Q: The target is the translation elongation factor P/YeiP central domain-containing protein from Plasmodium ovale.

Target sequence: MNNFVRRGKLNVLGNNNFLISKKYVFVLANELRSGNIFLHNDKYCEVTEQRQIKQGRLATTNMISFIDLSTLKSASVKFACQAKVEKIEPVKVNVQIQYTDKQKNVVVCMDENYEDVEIPMSIFGIAEEYLEPGLQVSVFKHEDKIVKVNLPSSLLATLRKK

Starting binder: SEERRREMRRLRQRAKNVLRFMRRGVRENASMKVIDFYYMMFQQAFRDVVESGFLNEELERDKREVERLYREAKEAAQ

Predicted starting complex, target first:
Amino acid sequence: MNNFVRRGKLNVLGNNNFLISKKYVFVLANELRSGNIFLHNDKYCEVTEQRQIKQGRLATTNMISFIDLSTLKSASVKFACQAKVEKIEPVKVNVQIQYTDKQKNVVVCMDENYEDVEIPMSIFGIAEEYLEPGLQVSVFKHEDKIVKVNLPSSLLATLRKK
Amino acid sequence: SEERRREMRRLRQRAKNVLRFMRRGVRENASMKVIDFYYMMFQQAFRDVVESGFLNEELERDKREVERLYREAKEAAQ
């Protein structure tokens, strides 16, 4: 019996972990690691730290520290021991910044075919004041949505001095 | 062939896309560093079209416009 036959079944033989590992996007909260991206309250969040908390005989809870990628603000949340979260694996696209479009409130970039790629201004946060034409950035997309951008280290160093 | 026609349109469009950005850059008084960058990008995209055998009259006119825009930007920077 090859493994492909077992992937599609919800109720395959009771305790079979096939359903957990094969059919769900969801993972246990304790499986998140720094740099992983998950959905929380319909927002893309990047994990910065995961800790397990146990107080005596009480059930273990998972404290996830993260950055809300839409606001770039840090937050944390506690999940019950067996809580599942939706883990996201975005696709990386390299682009070059060209200009801002105030009417659409987006940053217009150029991909490898010199086609327009529009990034919501909010994704850049305070970095928007330091965007220059020609700046190379990486864009991470999931289901046609912009999840985050990675800025060059030189720009990040500049922002940290503020 | 259909694949060759798609490649032709893709390569031609790449050059035209750069010209669009350059026109905007000159109109908006972008820095000479930015204009130099568009010029370089256009020349590469144009070369790719020529080397693939897809050059046409429109792109020849586009190249002349890029050269005019570049001269205009250089004179304005003086």

A: All structures and binding outcomes here come from computation, not from experiments.

Q: What does R20N/R24F, in the binder's first helix, do?

A: Predicted affinity decreases. In the starting design, R20 forms a salt bridge with target D116, and R24 rests against target Y99. The variant cannot be placed reliably, so its contacts are unknown. Losing the charge pair may matter, but the two replacements cannot be judged separately.

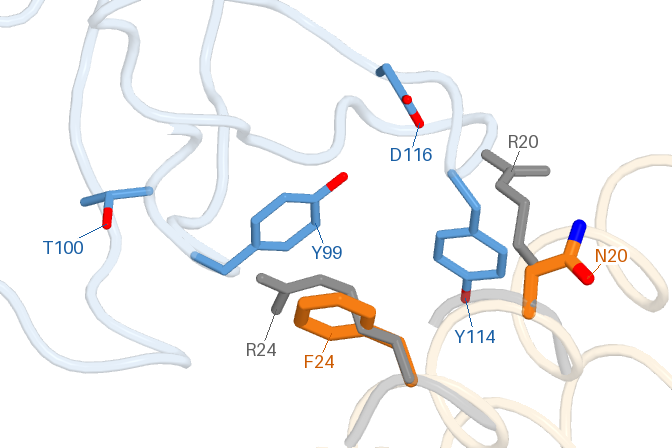
R20N/R24F overlaid on the earlier pose near target Y99 and D116, with old side chains gray, new ones orange and target residues blue. Only one of the repeated predictions is pictured each time, with dashes for its possible hydrogen bonds; only those that persist from model to model count as bonds in the text.

Q: What about R14E, in the same helix?

A: It lowers predicted affinity. R14 lies against target N113 and Y114 and hydrogen-bonds to the latter. The new pose is uncertain, but glutamate would bring negative charge near target E112, plausibly causing repulsion.

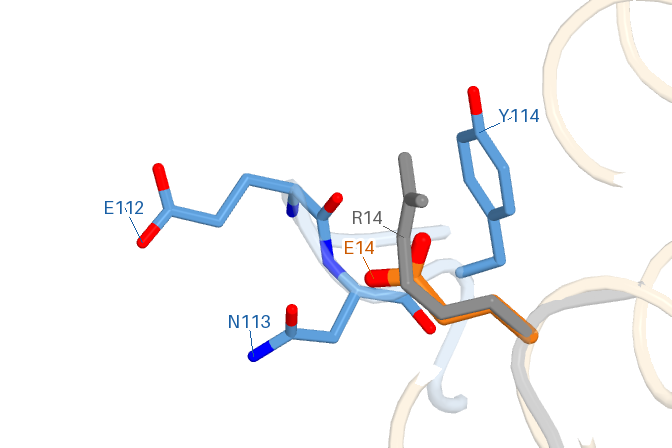
R14E superimposed on the earlier pose, with target E112, N113 and Y114.

Q: And R14N/V34P, one replacement in each helix?

A: Predicted affinity falls, with no dependable pose. Asparagine has less reach than R14 toward target Y114, while proline could distort the second helix where V34 meets target P133. Either could be responsible.

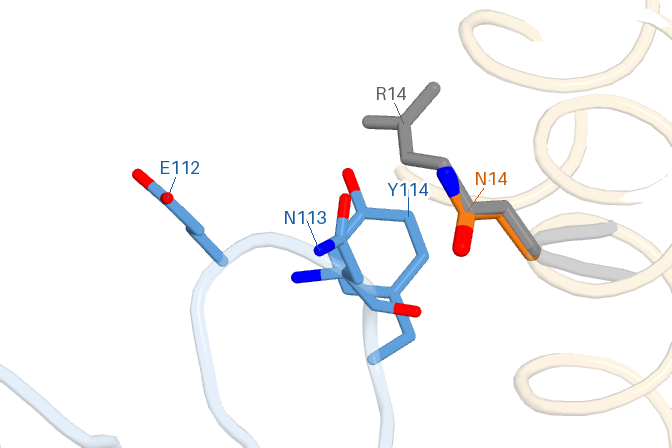
R14N overlaid on the earlier pose beside target E112, N113 and Y114.

Q: How does V34A fare alone?

A: Predicted affinity decreases. Alanine suits a helix but offers target P133 less nonpolar surface than valine does. That may explain the loss, though the variant's placement is unresolved.

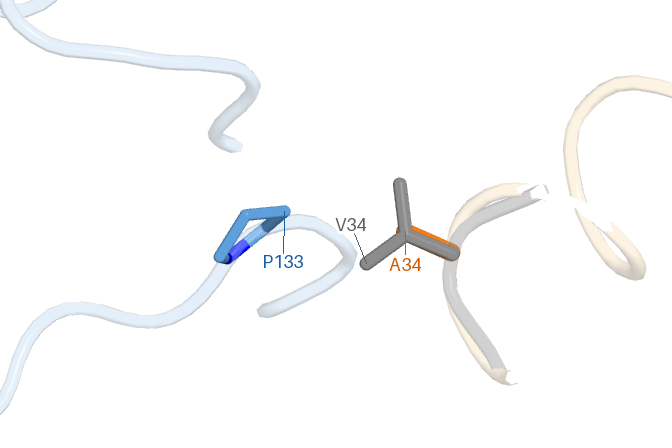
V34A set onto the earlier pose next to target P133.

Q: What happens with V18K/F37L?

A: Predicted affinity drops sharply. Originally V18 touches target Y114, and F37 touches target Q96. Adding a charge at one nonpolar contact and removing the ring from another could both hurt, but no trustworthy pose emerges.

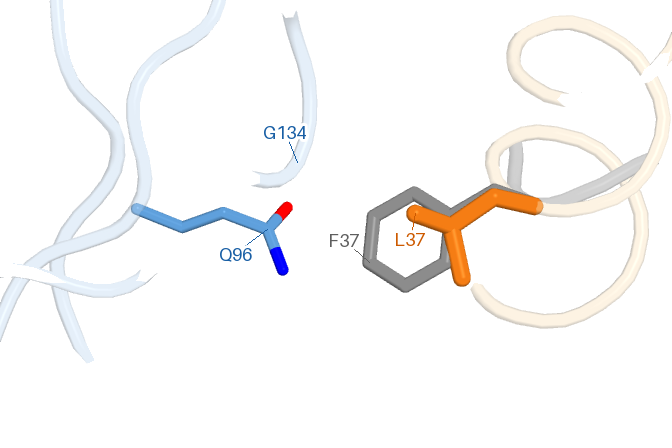
F37L superimposed on the earlier pose near target Q96 and G134.

Q: What does N17A do in the first helix?

A: It decreases predicted affinity. N17 hydrogen-bonds to the backbone of target N113 and Y114 and leans on Y114. Wherever this poorly placed variant sits, alanine's side chain cannot make those bonds.

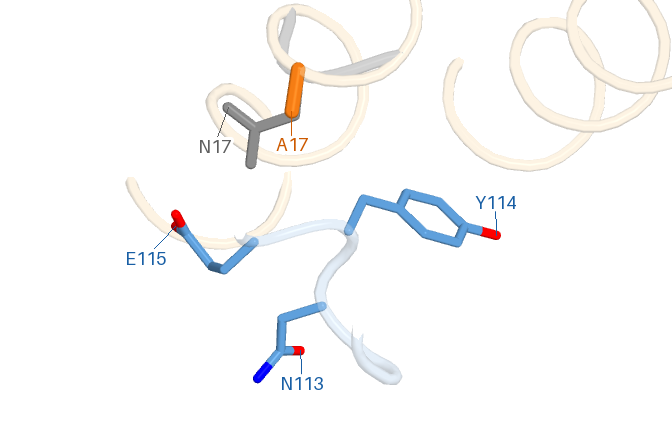
N17A overlaid on the earlier pose, with target N113, Y114 and E115.

Q: And N17H?

A: Predicted affinity is again below that of the starting design, and the pose is doubtful. Histidine can form hydrogen bonds, so the target backbone may need the particular size and geometry of asparagine's amide.

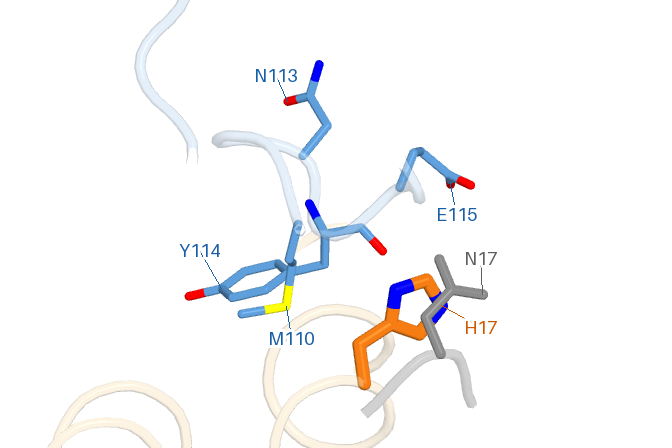
N17H with target M110, N113, Y114 and E115.

Q: What about F21I, further along that helix?

A: Predicted affinity increases greatly, making this the best design so far. F21 lies against target Q98, Y99, V108 and M110, whereas I21 only grazes Q98, M110, Y114 and D116.

The pose shifts. Binder R24 leaves target Y99 to hydrogen-bond with Q98 and form a salt bridge with D116, while binder K33 pairs with target E132. Binder R20 loses its bridge to D116, and R10 its hydrogen bond to target N113. The bulky ring may have been preventing a better overall fit.

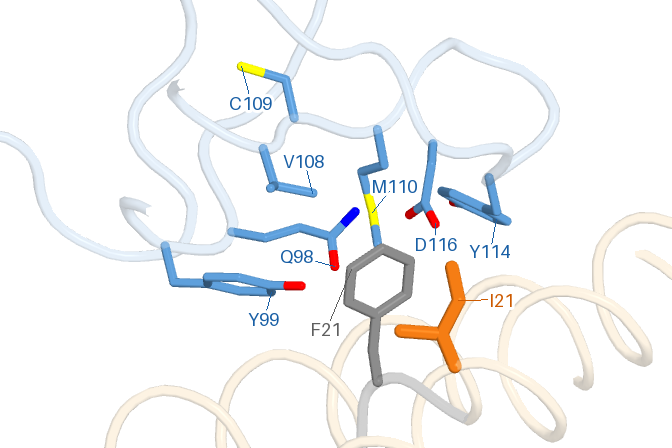
F21I among target Q98, Y99, V108, M110, Y114 and D116.

Q: Building on that, what does I21V/F37V do?

A: It brings a large decrease in predicted affinity. In the shifted pose, F37 spans target Q96, Q98, M110, P133 and G134, but valine reaches only the last two. V21 settles against target M110 and binder M41 gains contact with Q96, while binder R14 loses its hydrogen bond to target Y114. Shrinking F37 is a likely cause, though it is not isolated.

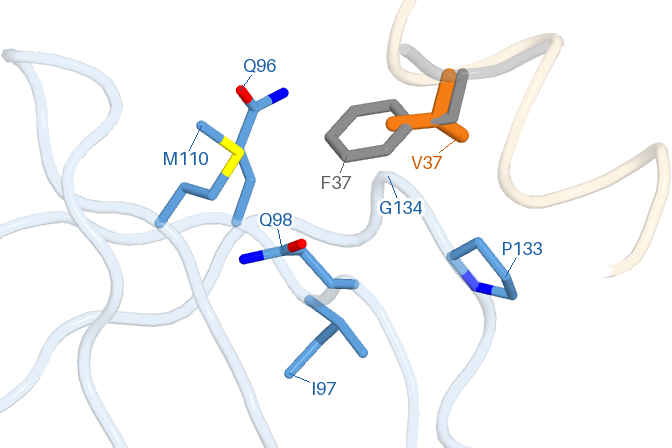
F37V with target Q96, Q98, M110, P133 and G134.

Q: And N17G/F37V?

A: Predicted affinity falls far below that of the best design so far, and the binder has no reliable placement. Glycine cannot supply N17's hydrogen bond to the target N113 backbone and tends to loosen helices. Valine also lacks F37's broad surface, so both may contribute.

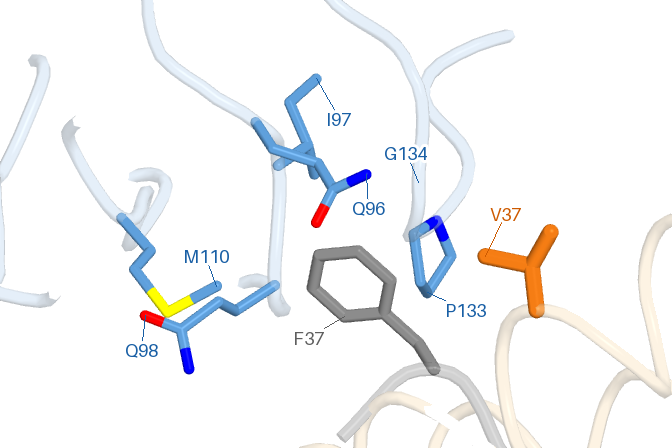
F37V beside target Q96, I97, Q98, M110, P133 and G134.

Q: How does R14N/I21S compare?

A: Predicted affinity increases, and this becomes the best design so far. N14 stays against target N113 and Y114, giving up arginine's hydrogen bonds to Y114 and the E112 backbone. S21 just brushes target Q98, M110 and D116, and binder Q44 gains a hydrogen bond to Y114.

Shorter side chains may let the helices settle closer, but neither replacement can take the credit alone. The earlier loss with R14N came alongside V34P and with F21 still present.

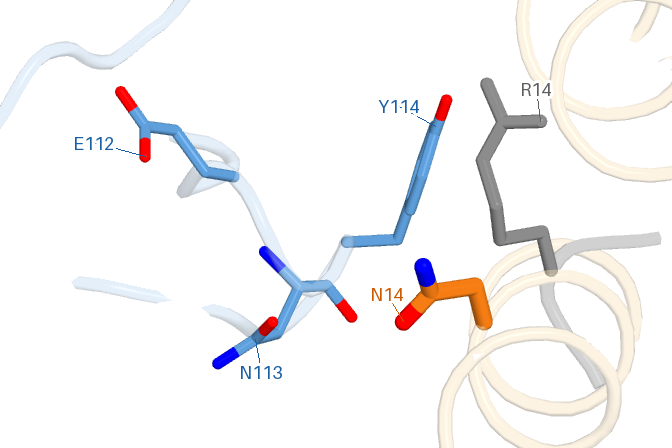
R14N next to target E112, N113 and Y114.

Q: From there, what does S21A/M32S do?

A: Predicted affinity is essentially unchanged, so the best design so far stays. A21 keeps only a faint contact with target M110, and binder position 32 has no consistent partner with either residue. The hydroxyl of S21 appears dispensable.

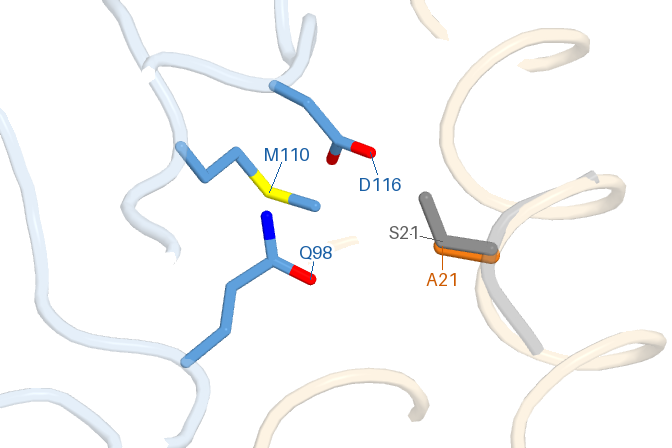
S21A with target Q98, M110 and D116.

Q: What about R24A/A45I?

A: Predicted affinity decreases. Alanine loses R24's hydrogen bond to target Q98 and its salt bridge with D116. In the second helix, I45 touches target Y114 as A45 does, but binder Q44 no longer bonds to Y114, and K33 loses contact with target P133. Both the missing charge and the added bulk could contribute.

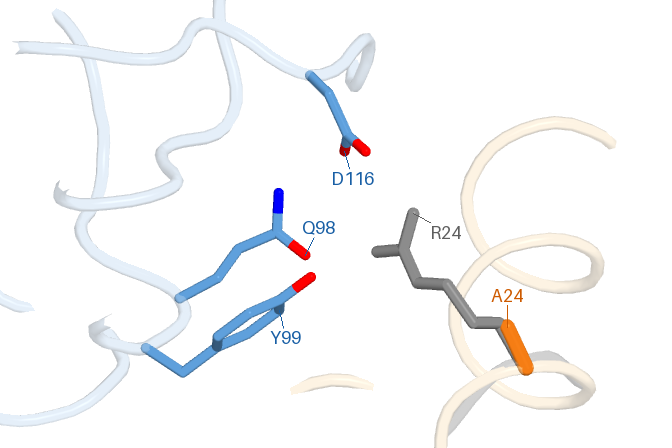
R24A near target Q98, Y99 and D116.

Q: And R24L/V34A?

A: This pair lowers predicted affinity. Leucine cannot reproduce R24's polar bonds to target Q98 and D116 and finds no lasting partner. A34 rests on target P133, where V34 only skims Q98, Y99 and P133. Binder N14 also loses contact with target N113, and F37 with Q98. The result fits a need for R24, although V34A alone was unfavorable in the starting design.

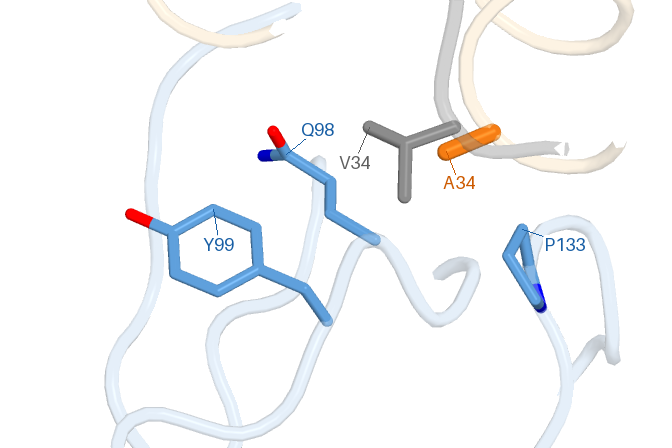
V34A with target Q98, Y99 and P133.

Q: What happens with R10Q/M41H?

A: Predicted affinity goes down. Q10 meets target N113 more fully than R10 does. H41 keeps methionine's contact with target Y114 but trades M110 for a hydrogen bond to Q96. Binder R24 gains contact with target Y99, while Q44 loses its bond to Y114. The new contacts may not repay the loss of flexible, nonpolar packing.

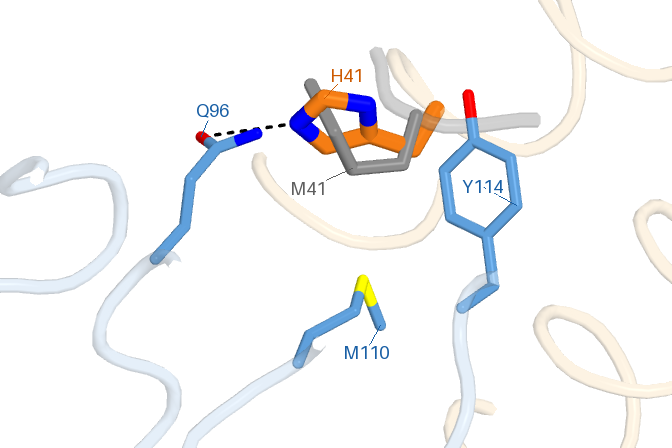
M41H beside target Q96, M110 and Y114.

Q: How does F37K/M41Q fare?

A: The decrease in predicted affinity is large, and the pose becomes unclear. F37 and M41 both cover target M110, with M41 also reaching Y114. Making both polar probably dismantles the interface's hydrophobic center.

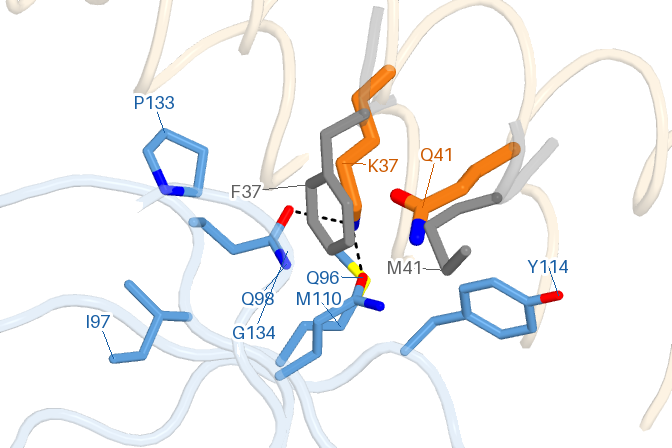
F37K/M41Q with target Q96, Q98, M110, Y114 and P133.

Q: And Y38R, in the same helix?

A: Predicted affinity decreases steeply. Arginine retains Y38's hydrogen bond to target Q98 but not its packing against Q98 and M110. Binder R24 also loses its bond to Q98, and K33 its contact with target P133. This suggests that the ring supports the surrounding fit in a way a hydrogen bond alone cannot.

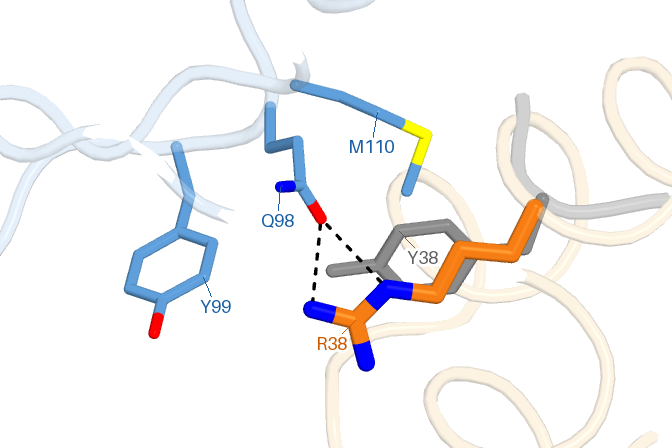
Y38R with target Q98, Y99 and M110.

Q: Which design is best overall?

A: The one carrying R14N/F21S relative to the start, reached through F21I and then R14N/I21S. Its predicted affinity is far higher than the starting design's, and its interface is modelled with confidence.

Final binder: SEERRREMRRLRQNAKNVLRSMRRGVRENASMKVIDFYYMMFQQAFRDVVESGFLNEELERDKREVERLYREAKEAAQ

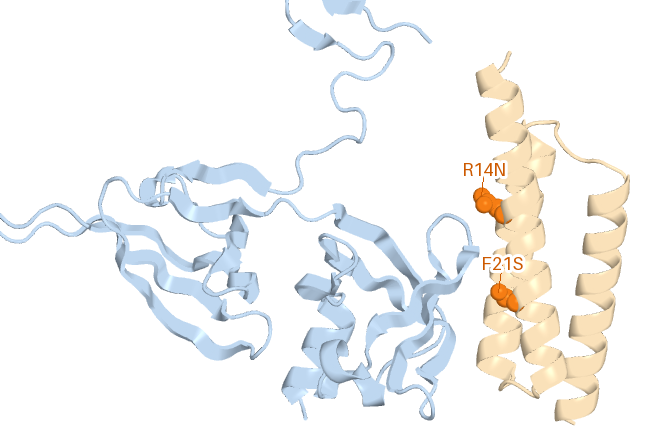
The whole final complex, with the target pale blue, the binder pale orange and side chains that differ from the start as orange spheres.

Q: What does this target want from a binder?

A: The predictions favor aromatic and nonpolar cover for the target strands around Q96, Q98 and M110, supplied by binder F37, Y38 and M41. Target Y114 is surrounded by binder N14, N17, V18, M41, Q44 and A45, with N17's amide bonding to the neighboring N113 backbone and Q44's to Y114 itself. Positive side chains complete the fit, with R24 reaching target Q98 and D116, and K33 pairing with E132.

Binder position 21 does best in the final setting with a small residue, serine or alanine. The predictions argue against phenylalanine there, a negative charge at 14, replacing N17, and removing the charge at 24. They also disfavor giving up the rings at 37 and 38 or making 41 polar, though the evidence for 24, 37 and 41 comes only from paired replacements.